# Designing a minibinder against KaiB

How can a small helical protein grip a surface built largely from loops? This site on the circadian clock protein KaiB, from a Deltaproteobacteria bacterium, mixes greasy side chains with charges and polar backbone groups. Covering the greasy parts is favorable, but any polar group buried along the way gives up its contact with water.

Target sequence: MKPSKNSPATACEPFKFILFVAGQELNSVLAGENLRRLCQEHLPGRHSIEIIDVFQNMEIAFKNNIIITPTLIKVAPDPTVTIFGNLSDSKKLMHVLRP

Starting binder, 86 residues: QPFFGDGSELPFLKKFTKKNLEGFKNALQNQAKVLSEEDQKELKKSIKELEKKVEDDKISIKELKKGLRELNSQVLEVLEKEEAKQ

In silico complex, binder last:
Amino acid sequence: MKPSKNSPATACEPFKFILFVAGQELNSVLAGENLRRLCQEHLPGRHSIEIIDVFQNMEIAFKNNIIITPTLIKVAPDPTVTIFGNLSDSKKLMHVLRP
Amino acid sequence: QPFFGDGSELPFLKKFTKKNLEGFKNALQNQAKVLSEEDQKELKKSIKELEKKVEDDKISIKELKKGLRELNSQVLEVLEKEEAKQ
Repeated sequence: MKPSKNSPATACEPFKFILFVAGQELNSVLAGENLRRLCQEHLPGRHSIEIIDVFQNMEIAFKNNIIITPTLIKVAPDPTVTIFGNLSDSKKLMHVLRP
Repeated sequence: QPFFGDGSELPFLKKFTKKNLEGFKNALQNQAKVLSEEDQKELKKSIKELEKKVEDDKISIKELKKGLRELNSQVLEVLEKEEAKQ
């Protein structure tokens, strides 16, 4: 592995998350709260979170094959990772935060 | 972009629900070896019930959304329960 040139090409890019939710359903609310808390703790100033309500954005949810809500997608940095559930088990998200 | 202001919400919600129903059935089949027979039976029953609602010409948007949320919550609960058995 020879990362001597531009090796941290994506190191300056923030983590980008999309969280698909179903309105104010309890697991959806918990997932949002847990995601925000963990990102602020581990990625302060290095993350963005977009929350998409599947019933208000069914076409987007359909195109992204969202079956279970809540569903979290880490869209950047690569690789893309998908996590289901309310994120109360922080190990799921911590695994996604670093290669 | 037309989004539900013209009465198209119910047809698209039915399409969305049908896609989710197929996803739930595939998940159930893929997890069949690890799910208890009771959980499989209950999920199959709930899936069948929502399939009937989605084909009901008189179903309201509110009732169909509720049915989909309830099935989604049931599926998630069963999958998380199996994880906890580790």

All structures and binding outcomes here are computed predictions, and none comes from an experiment. Each step makes one mutation in the template, meaning the best design so far, and is judged against it. The starting binder is the first template and faces the target mainly with helices 1 and 3.

## Step 1: R69→F

Q: Binder R69, in helix 3, rests against target F55. What happens when it becomes phenylalanine?

A: The variant is a far poorer predicted binder, and the template stays. The ring touches target A22, E25 and F55. Binder V75 gains contact with target I68, while binder K19 loses its hydrogen bond to the target F62 backbone. A nonpolar ring beside the target's acidic E25 may cost more than the added packing returns.

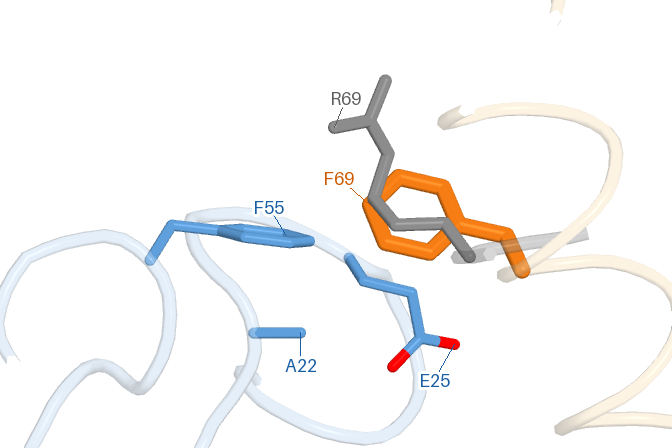
R69→F near target A22, E25 and F55, with the old side chain gray, the new one orange and target residues blue. Each close-up shows one of several predicted models, with close polar atoms joined by dashes; a bond that most other predictions lack is treated as absent in the text.

## Step 2: L76→F

Q: Binder L76, in helix 3, sits against target N27, I68 and G85. How does phenylalanine fare here?

A: It gives a much poorer predicted binder and is dropped. The ring keeps target N27 and G85 but trades I68 for P70 and N86. Binder F24 picks up target I68, while binder L13 and F16 lose target F55 and V54, respectively. The extra bulk probably shifts the whole binder.

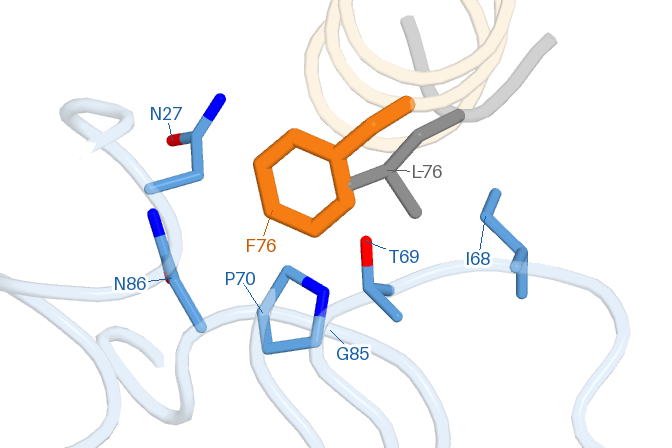
L76→F among target N27, I68, P70, G85 and N86.

## Step 3: L13→F

Q: In helix 1, binder L13 touches target F55 and M58. What does an aromatic ring do in its place?

A: The result is a far poorer predicted binder, so leucine stays. The ring has the same partners, and binder F16 and R69 gain target F55 and E25, respectively. However, binder K15 leaves target F62, and binder K19 loses its hydrogen bonds to target F62 and N65. The larger residue may lever helix 1 out of position.

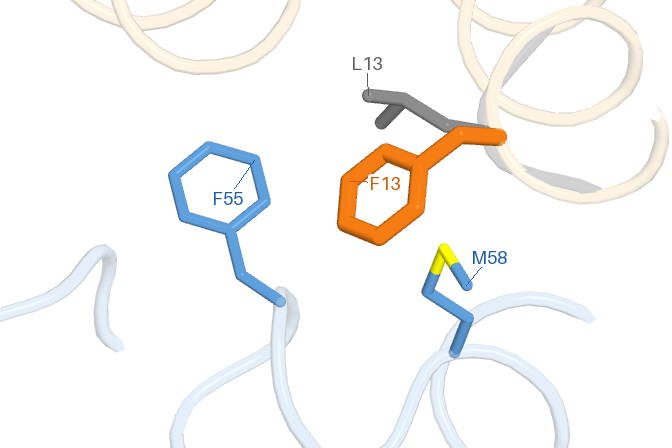
L13→F beside target F55 and M58.

## Step 4: L68→V

Q: Binder L68, in helix 3, leans on target F55. How does valine compare?

A: Valine makes a much poorer predicted binder and is discarded. The variant cannot be placed reliably on the target, so its contacts are unknown. Valine's shorter reach and weaker preference for helices are plausible causes.

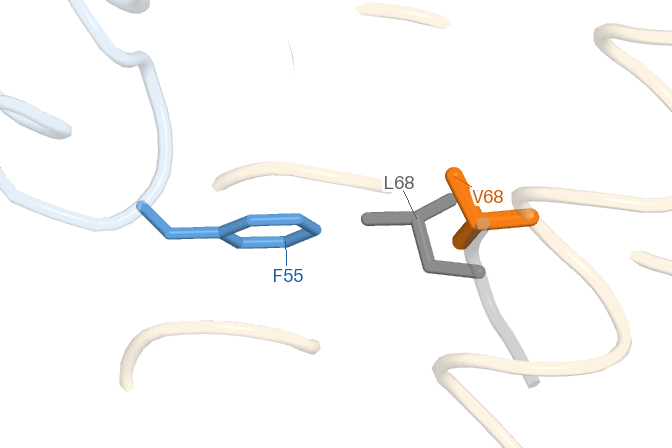
L68→V next to target F55.

## Step 5: L76→A

Q: What follows when binder L76, which meets target N27, I68 and G85, becomes alanine?

A: This is a far poorer predicted binder, with no dependable binding arrangement, and leucine remains. Since phenylalanine also fares badly, the spot seems to need a side chain of about leucine's size and shape.

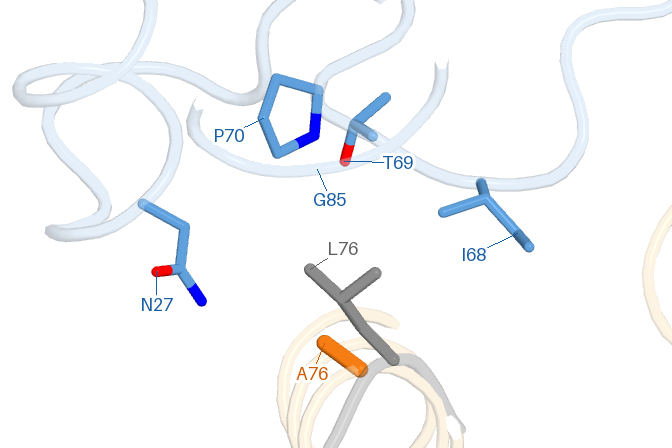
L76→A laid onto the template's pose, near target N27, I68, T69, P70 and G85.

## Step 6: R69→Q

Q: Binder R69 lies against target F55. What is the effect of glutamine?

A: The variant is about as good a predicted binder, and the template is unchanged. Glutamine touches target E25 and F55 and hydrogen-bonds to the target A22 backbone. The positive charge appears dispensable, and a flexible polar residue seems to suit this spot better than phenylalanine.

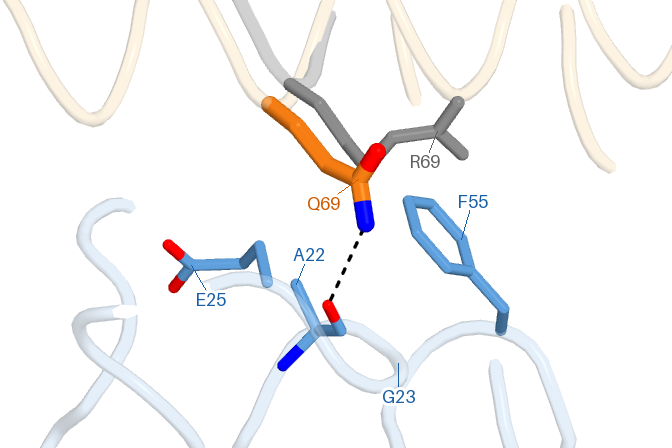
R69→Q with target A22, G23, E25 and F55.

## Step 7: K19→T

Q: Binder K19, in helix 1, touches target F62 and N65, hydrogen-bonding to N65 and to the F62 backbone. How does threonine do?

A: A much poorer predicted binder results, and it is set aside. Its position on the target is too uncertain to show contacts. Threonine branches right beside the backbone, which may unsettle the helix.

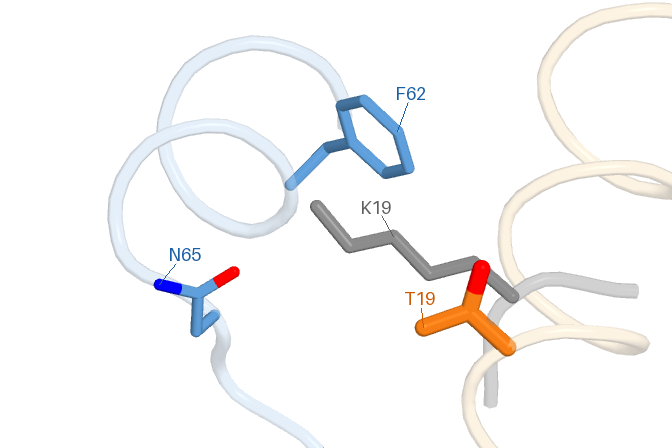
K19→T beside target F62 and N65.

## Step 8: E9→Y

Q: Binder E9, in helix 1, only grazes target M58. What comes of tyrosine here?

A: The variant is a better predicted binder and becomes the template. Tyrosine lies against target M58 and hydrogen-bonds to the target F55 backbone, although binder K19 loses its bond to the target F62 backbone. The gain likely comes from pairing a ring that covers methionine with a hydroxyl that can satisfy a backbone group.

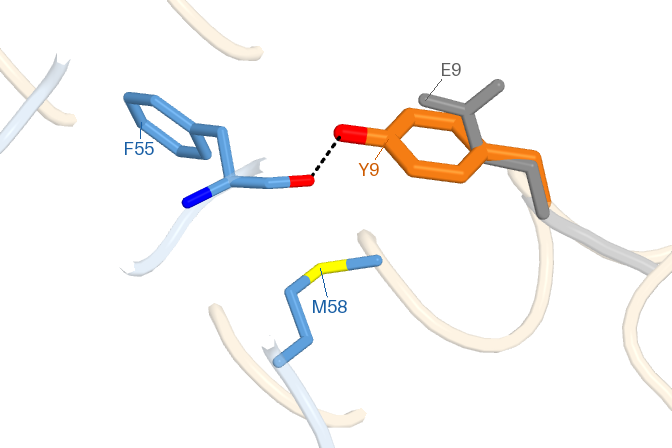
E9→Y near target F55 and M58.

## Step 9: L68→A

Q: With Y9 in the template, binder L68 still contacts target F55. What does alanine do at position 68?

A: It yields a far poorer predicted binder with no trustworthy placement, so the template stands. Alanine favors helices, so lost reach toward the target explains the alanine and valine results better than helix preference does.

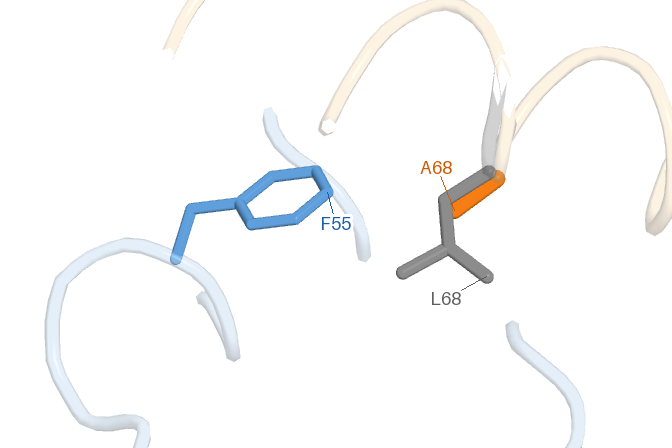
L68→A laid onto the template's pose, beside target F55.

## Step 10: K15→R

Q: Binder K15, in helix 1, lies along target F62. How does arginine compare?

A: Arginine makes a much poorer predicted binder, and lysine is kept. The new side chain still touches target F62, so the contacts do not explain the drop. Preserving charge is no guarantee of preserving predicted binding.

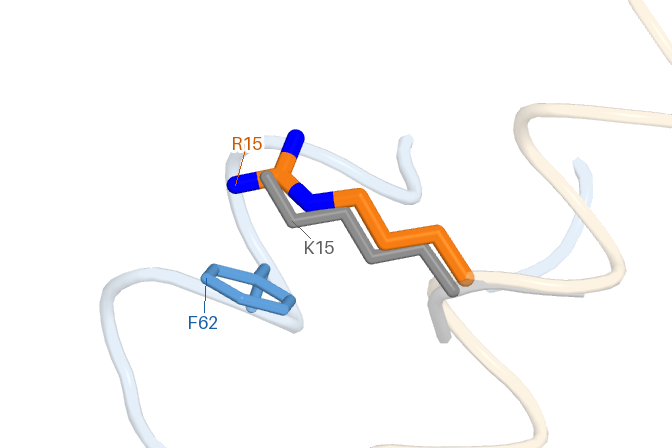
K15→R next to target F62.

## Step 11: K19→W

Q: Binder K19 now touches target F62, N65 and I67, with a hydrogen bond to N65. What happens with tryptophan?

A: The variant is a comparable predicted binder and is not adopted. The ring spreads over target F62, N65, I66 and I67 without the hydrogen bond, while binder K15 and N20 lose target F62 and I67, respectively. The gains and losses may cancel.

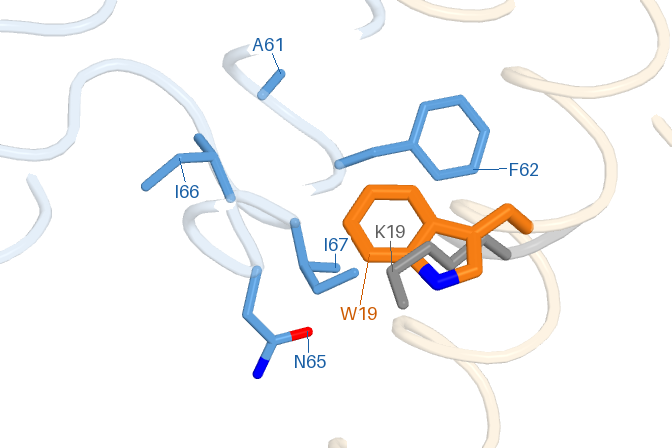
K19→W among target A61, F62, N65, I66 and I67.

## Step 12: Y9→P

Q: Binder Y9 covers target M58 and bonds to the target F55 backbone. What is the effect of proline?

A: The design is a far poorer predicted binder, so tyrosine stays. Proline makes no lasting contact with the target. Losing both the packing and the hydrogen bond probably hurts, and proline may also distort this part of helix 1.

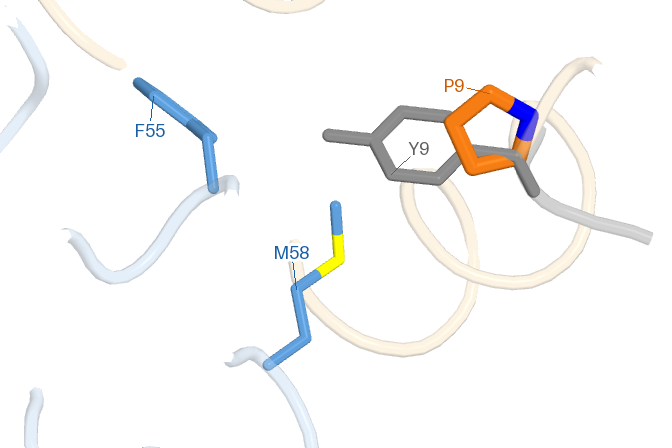
Y9→P near target F55 and M58.

## Step 13: K65→R

Q: In helix 3, binder K65 rests on target F55. How does arginine fare?

A: It gives a poorer predicted binder and is not kept. Arginine also rests on target F55, leaving no clear cause in the contacts. Its broad tip may simply fit less well than lysine's.

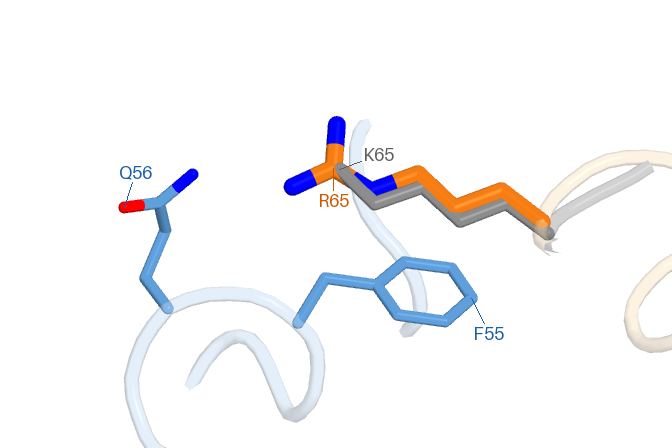
K65→R beside target F55 and Q56.

## Step 14: E83→A

Q: Binder E83, late in helix 3, forms a salt bridge with target K92. What follows from alanine here?

A: The variant is a similar predicted binder, and the template keeps its glutamate. Alanine has no persistent target contact. The bridge seems to add little, as is common for ion pairs that compete with water.

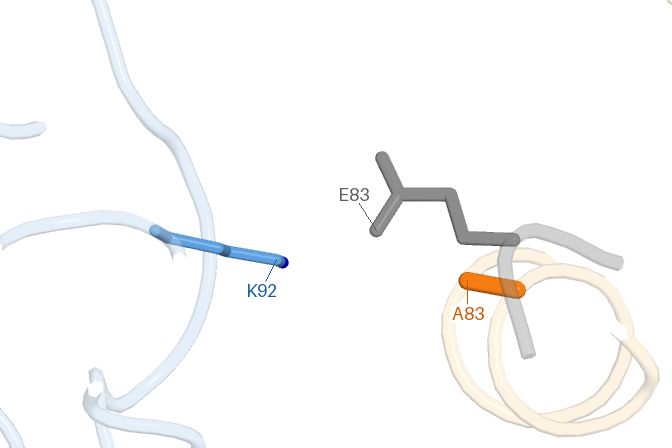
E83→A with target K92.

## Step 15: K19→N

Q: What does asparagine do in place of binder K19, which contacts target F62, N65 and I67?

A: It makes a roughly equal predicted binder, and lysine remains. Asparagine touches only target F62, so lysine's charge and its hydrogen bond to target N65 appear optional. That points to threonine's branched shape as the likelier trouble in step 7.

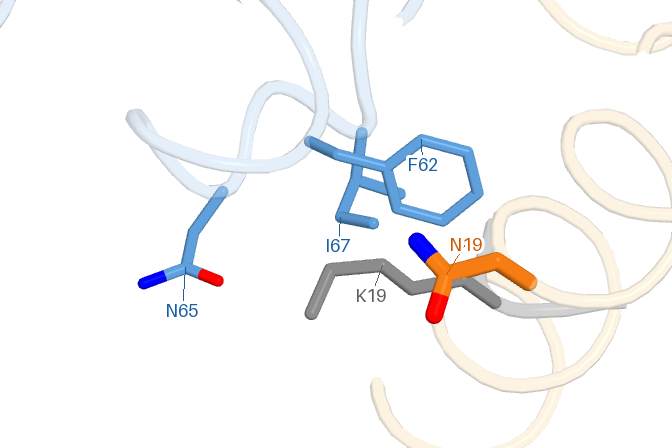
K19→N near target F62, N65 and I67.

## Step 16: L13→V

Q: Binder L13 meets target F55 and M58. How does valine do here?

A: A much poorer predicted binder emerges and is dropped. Valine keeps target M58 but misses F55, and binder Y9 loses both its packing and its hydrogen bond. With larger and smaller replacements each disturbing nearby contacts, leucine probably sets how helix 1 sits on the target.

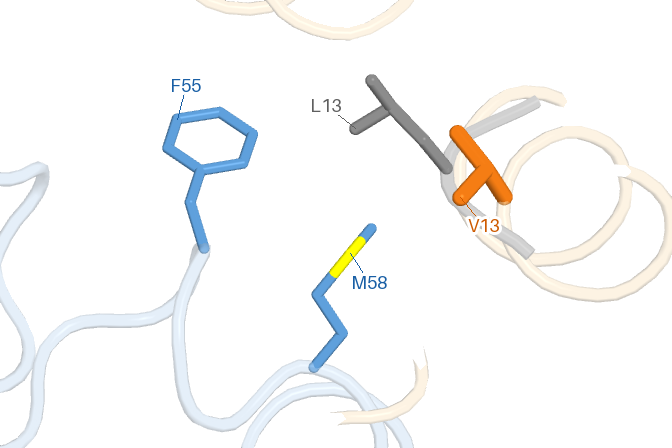
L13→V beside target F55 and M58.

## Step 17: L68→R

Q: Binder L68 leans on target F55. What happens when it becomes arginine?

A: This is a better predicted binder and the new template. Arginine keeps target F55, forms a salt bridge with target E25 and hydrogen-bonds to target T69. Binder N20 swaps packing on target I67 for a bond to its backbone, and binder V75 gains target I68, while binder F16 and R69 lose target A61 and A22, respectively.

Arginine's long stem likely does leucine's job, which valine and alanine seem too short for, while its charged tip reaches polar partners.

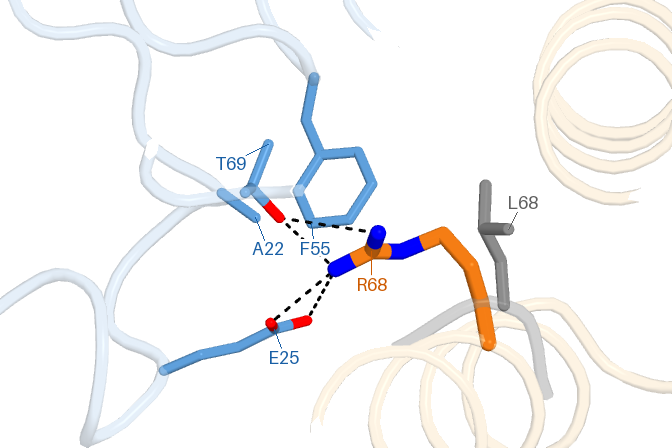
L68→R among target A22, E25, F55 and T69.

## Step 18: L76→F

Q: In the template carrying Y9 and R68, binder L76 touches target N27, I68, F84 and G85. How does phenylalanine fare in this setting?

A: Again it makes a far poorer predicted binder, and leucine stays. The ring retains only target G85. Binder F16 regains target A61, and binder K19 loses target I67. The same outcome in two templates suggests a local mismatch of shape.

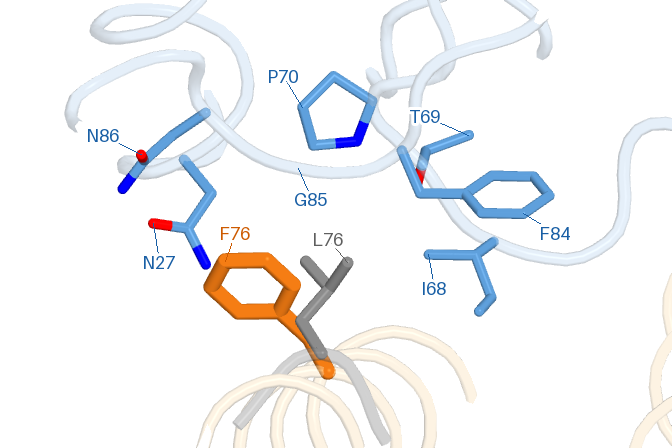
L76→F near target N27, I68, F84 and G85.

## Step 19: D57→P

Q: Binder D57 lies in a loop and has no regular contact with the target. What does proline do there?

A: The variant is an essentially equivalent predicted binder and is not adopted. Proline also stays clear of the target, though binder N72 gains contact with target I68. Any stiffening of this loop seems to matter little.

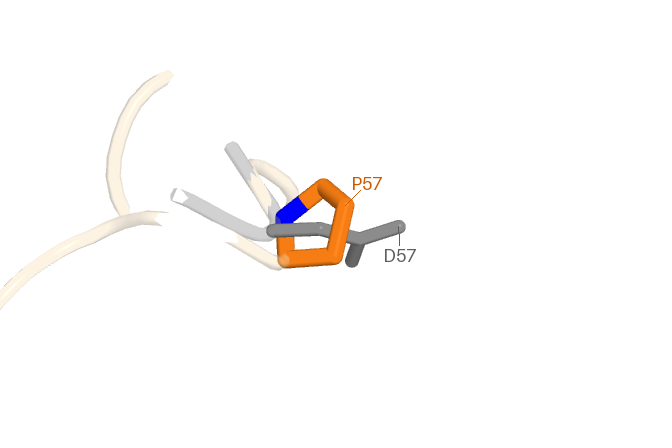
D57→P, with no target residue close enough to be drawn.

## The final design

The best design overall is the template from step 17, carrying E9→Y and L68→R. It is a far better predicted binder than the start, and its interface is modelled with confidence.

Final sequence: QPFFGDGSYLPFLKKFTKKNLEGFKNALQNQAKVLSEEDQKELKKSIKELEKKVEDDKISIKELKKGRRELNSQVLEVLEKEEAKQ

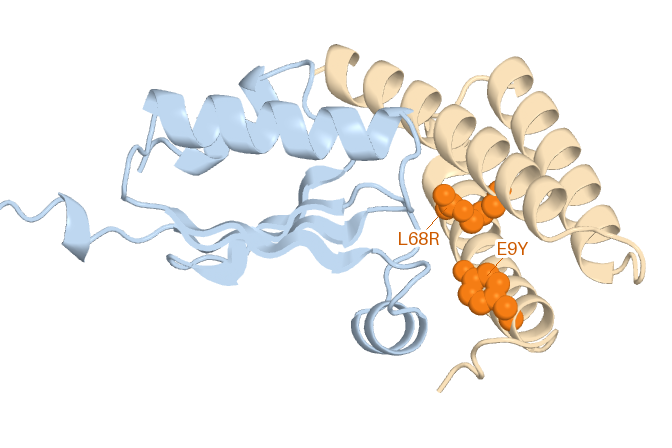
The final complex, with the target pale blue, the binder pale orange and the side chains from E9→Y and L68→R as orange spheres.

## What this target wants from a binder

The predictions favor a close fit over the target's nonpolar F55, M58, F62, I67 and I68. Leucine is preferred at binder positions 13 and 76, where both larger and smaller replacements are very costly. Binder F12, F16, F24 and V75 add packing, and binder N20 and N72 bond to the backbone of target I67 and T69, though none of these is tested by mutation.

The predicted gains come from side chains that pack and make a polar bond at once. Binder position 9 favors tyrosine, which covers target M58 and reaches the target F55 backbone. Binder position 68 favors arginine, which lies on target F55 and engages target E25 and T69.

Lysine is favored over arginine at binder positions 15 and 65, each beside a target phenylalanine. There is more freedom elsewhere in the binder: position 19 accepts lysine, asparagine or tryptophan, position 69 accepts arginine or glutamine, and position 83 can do without its salt bridge.

The predictions argue against short side chains at binder position 68, proline at 9, threonine at 19 and phenylalanine at 69. That last mutation shows that touching more of the target need not make a better predicted binder.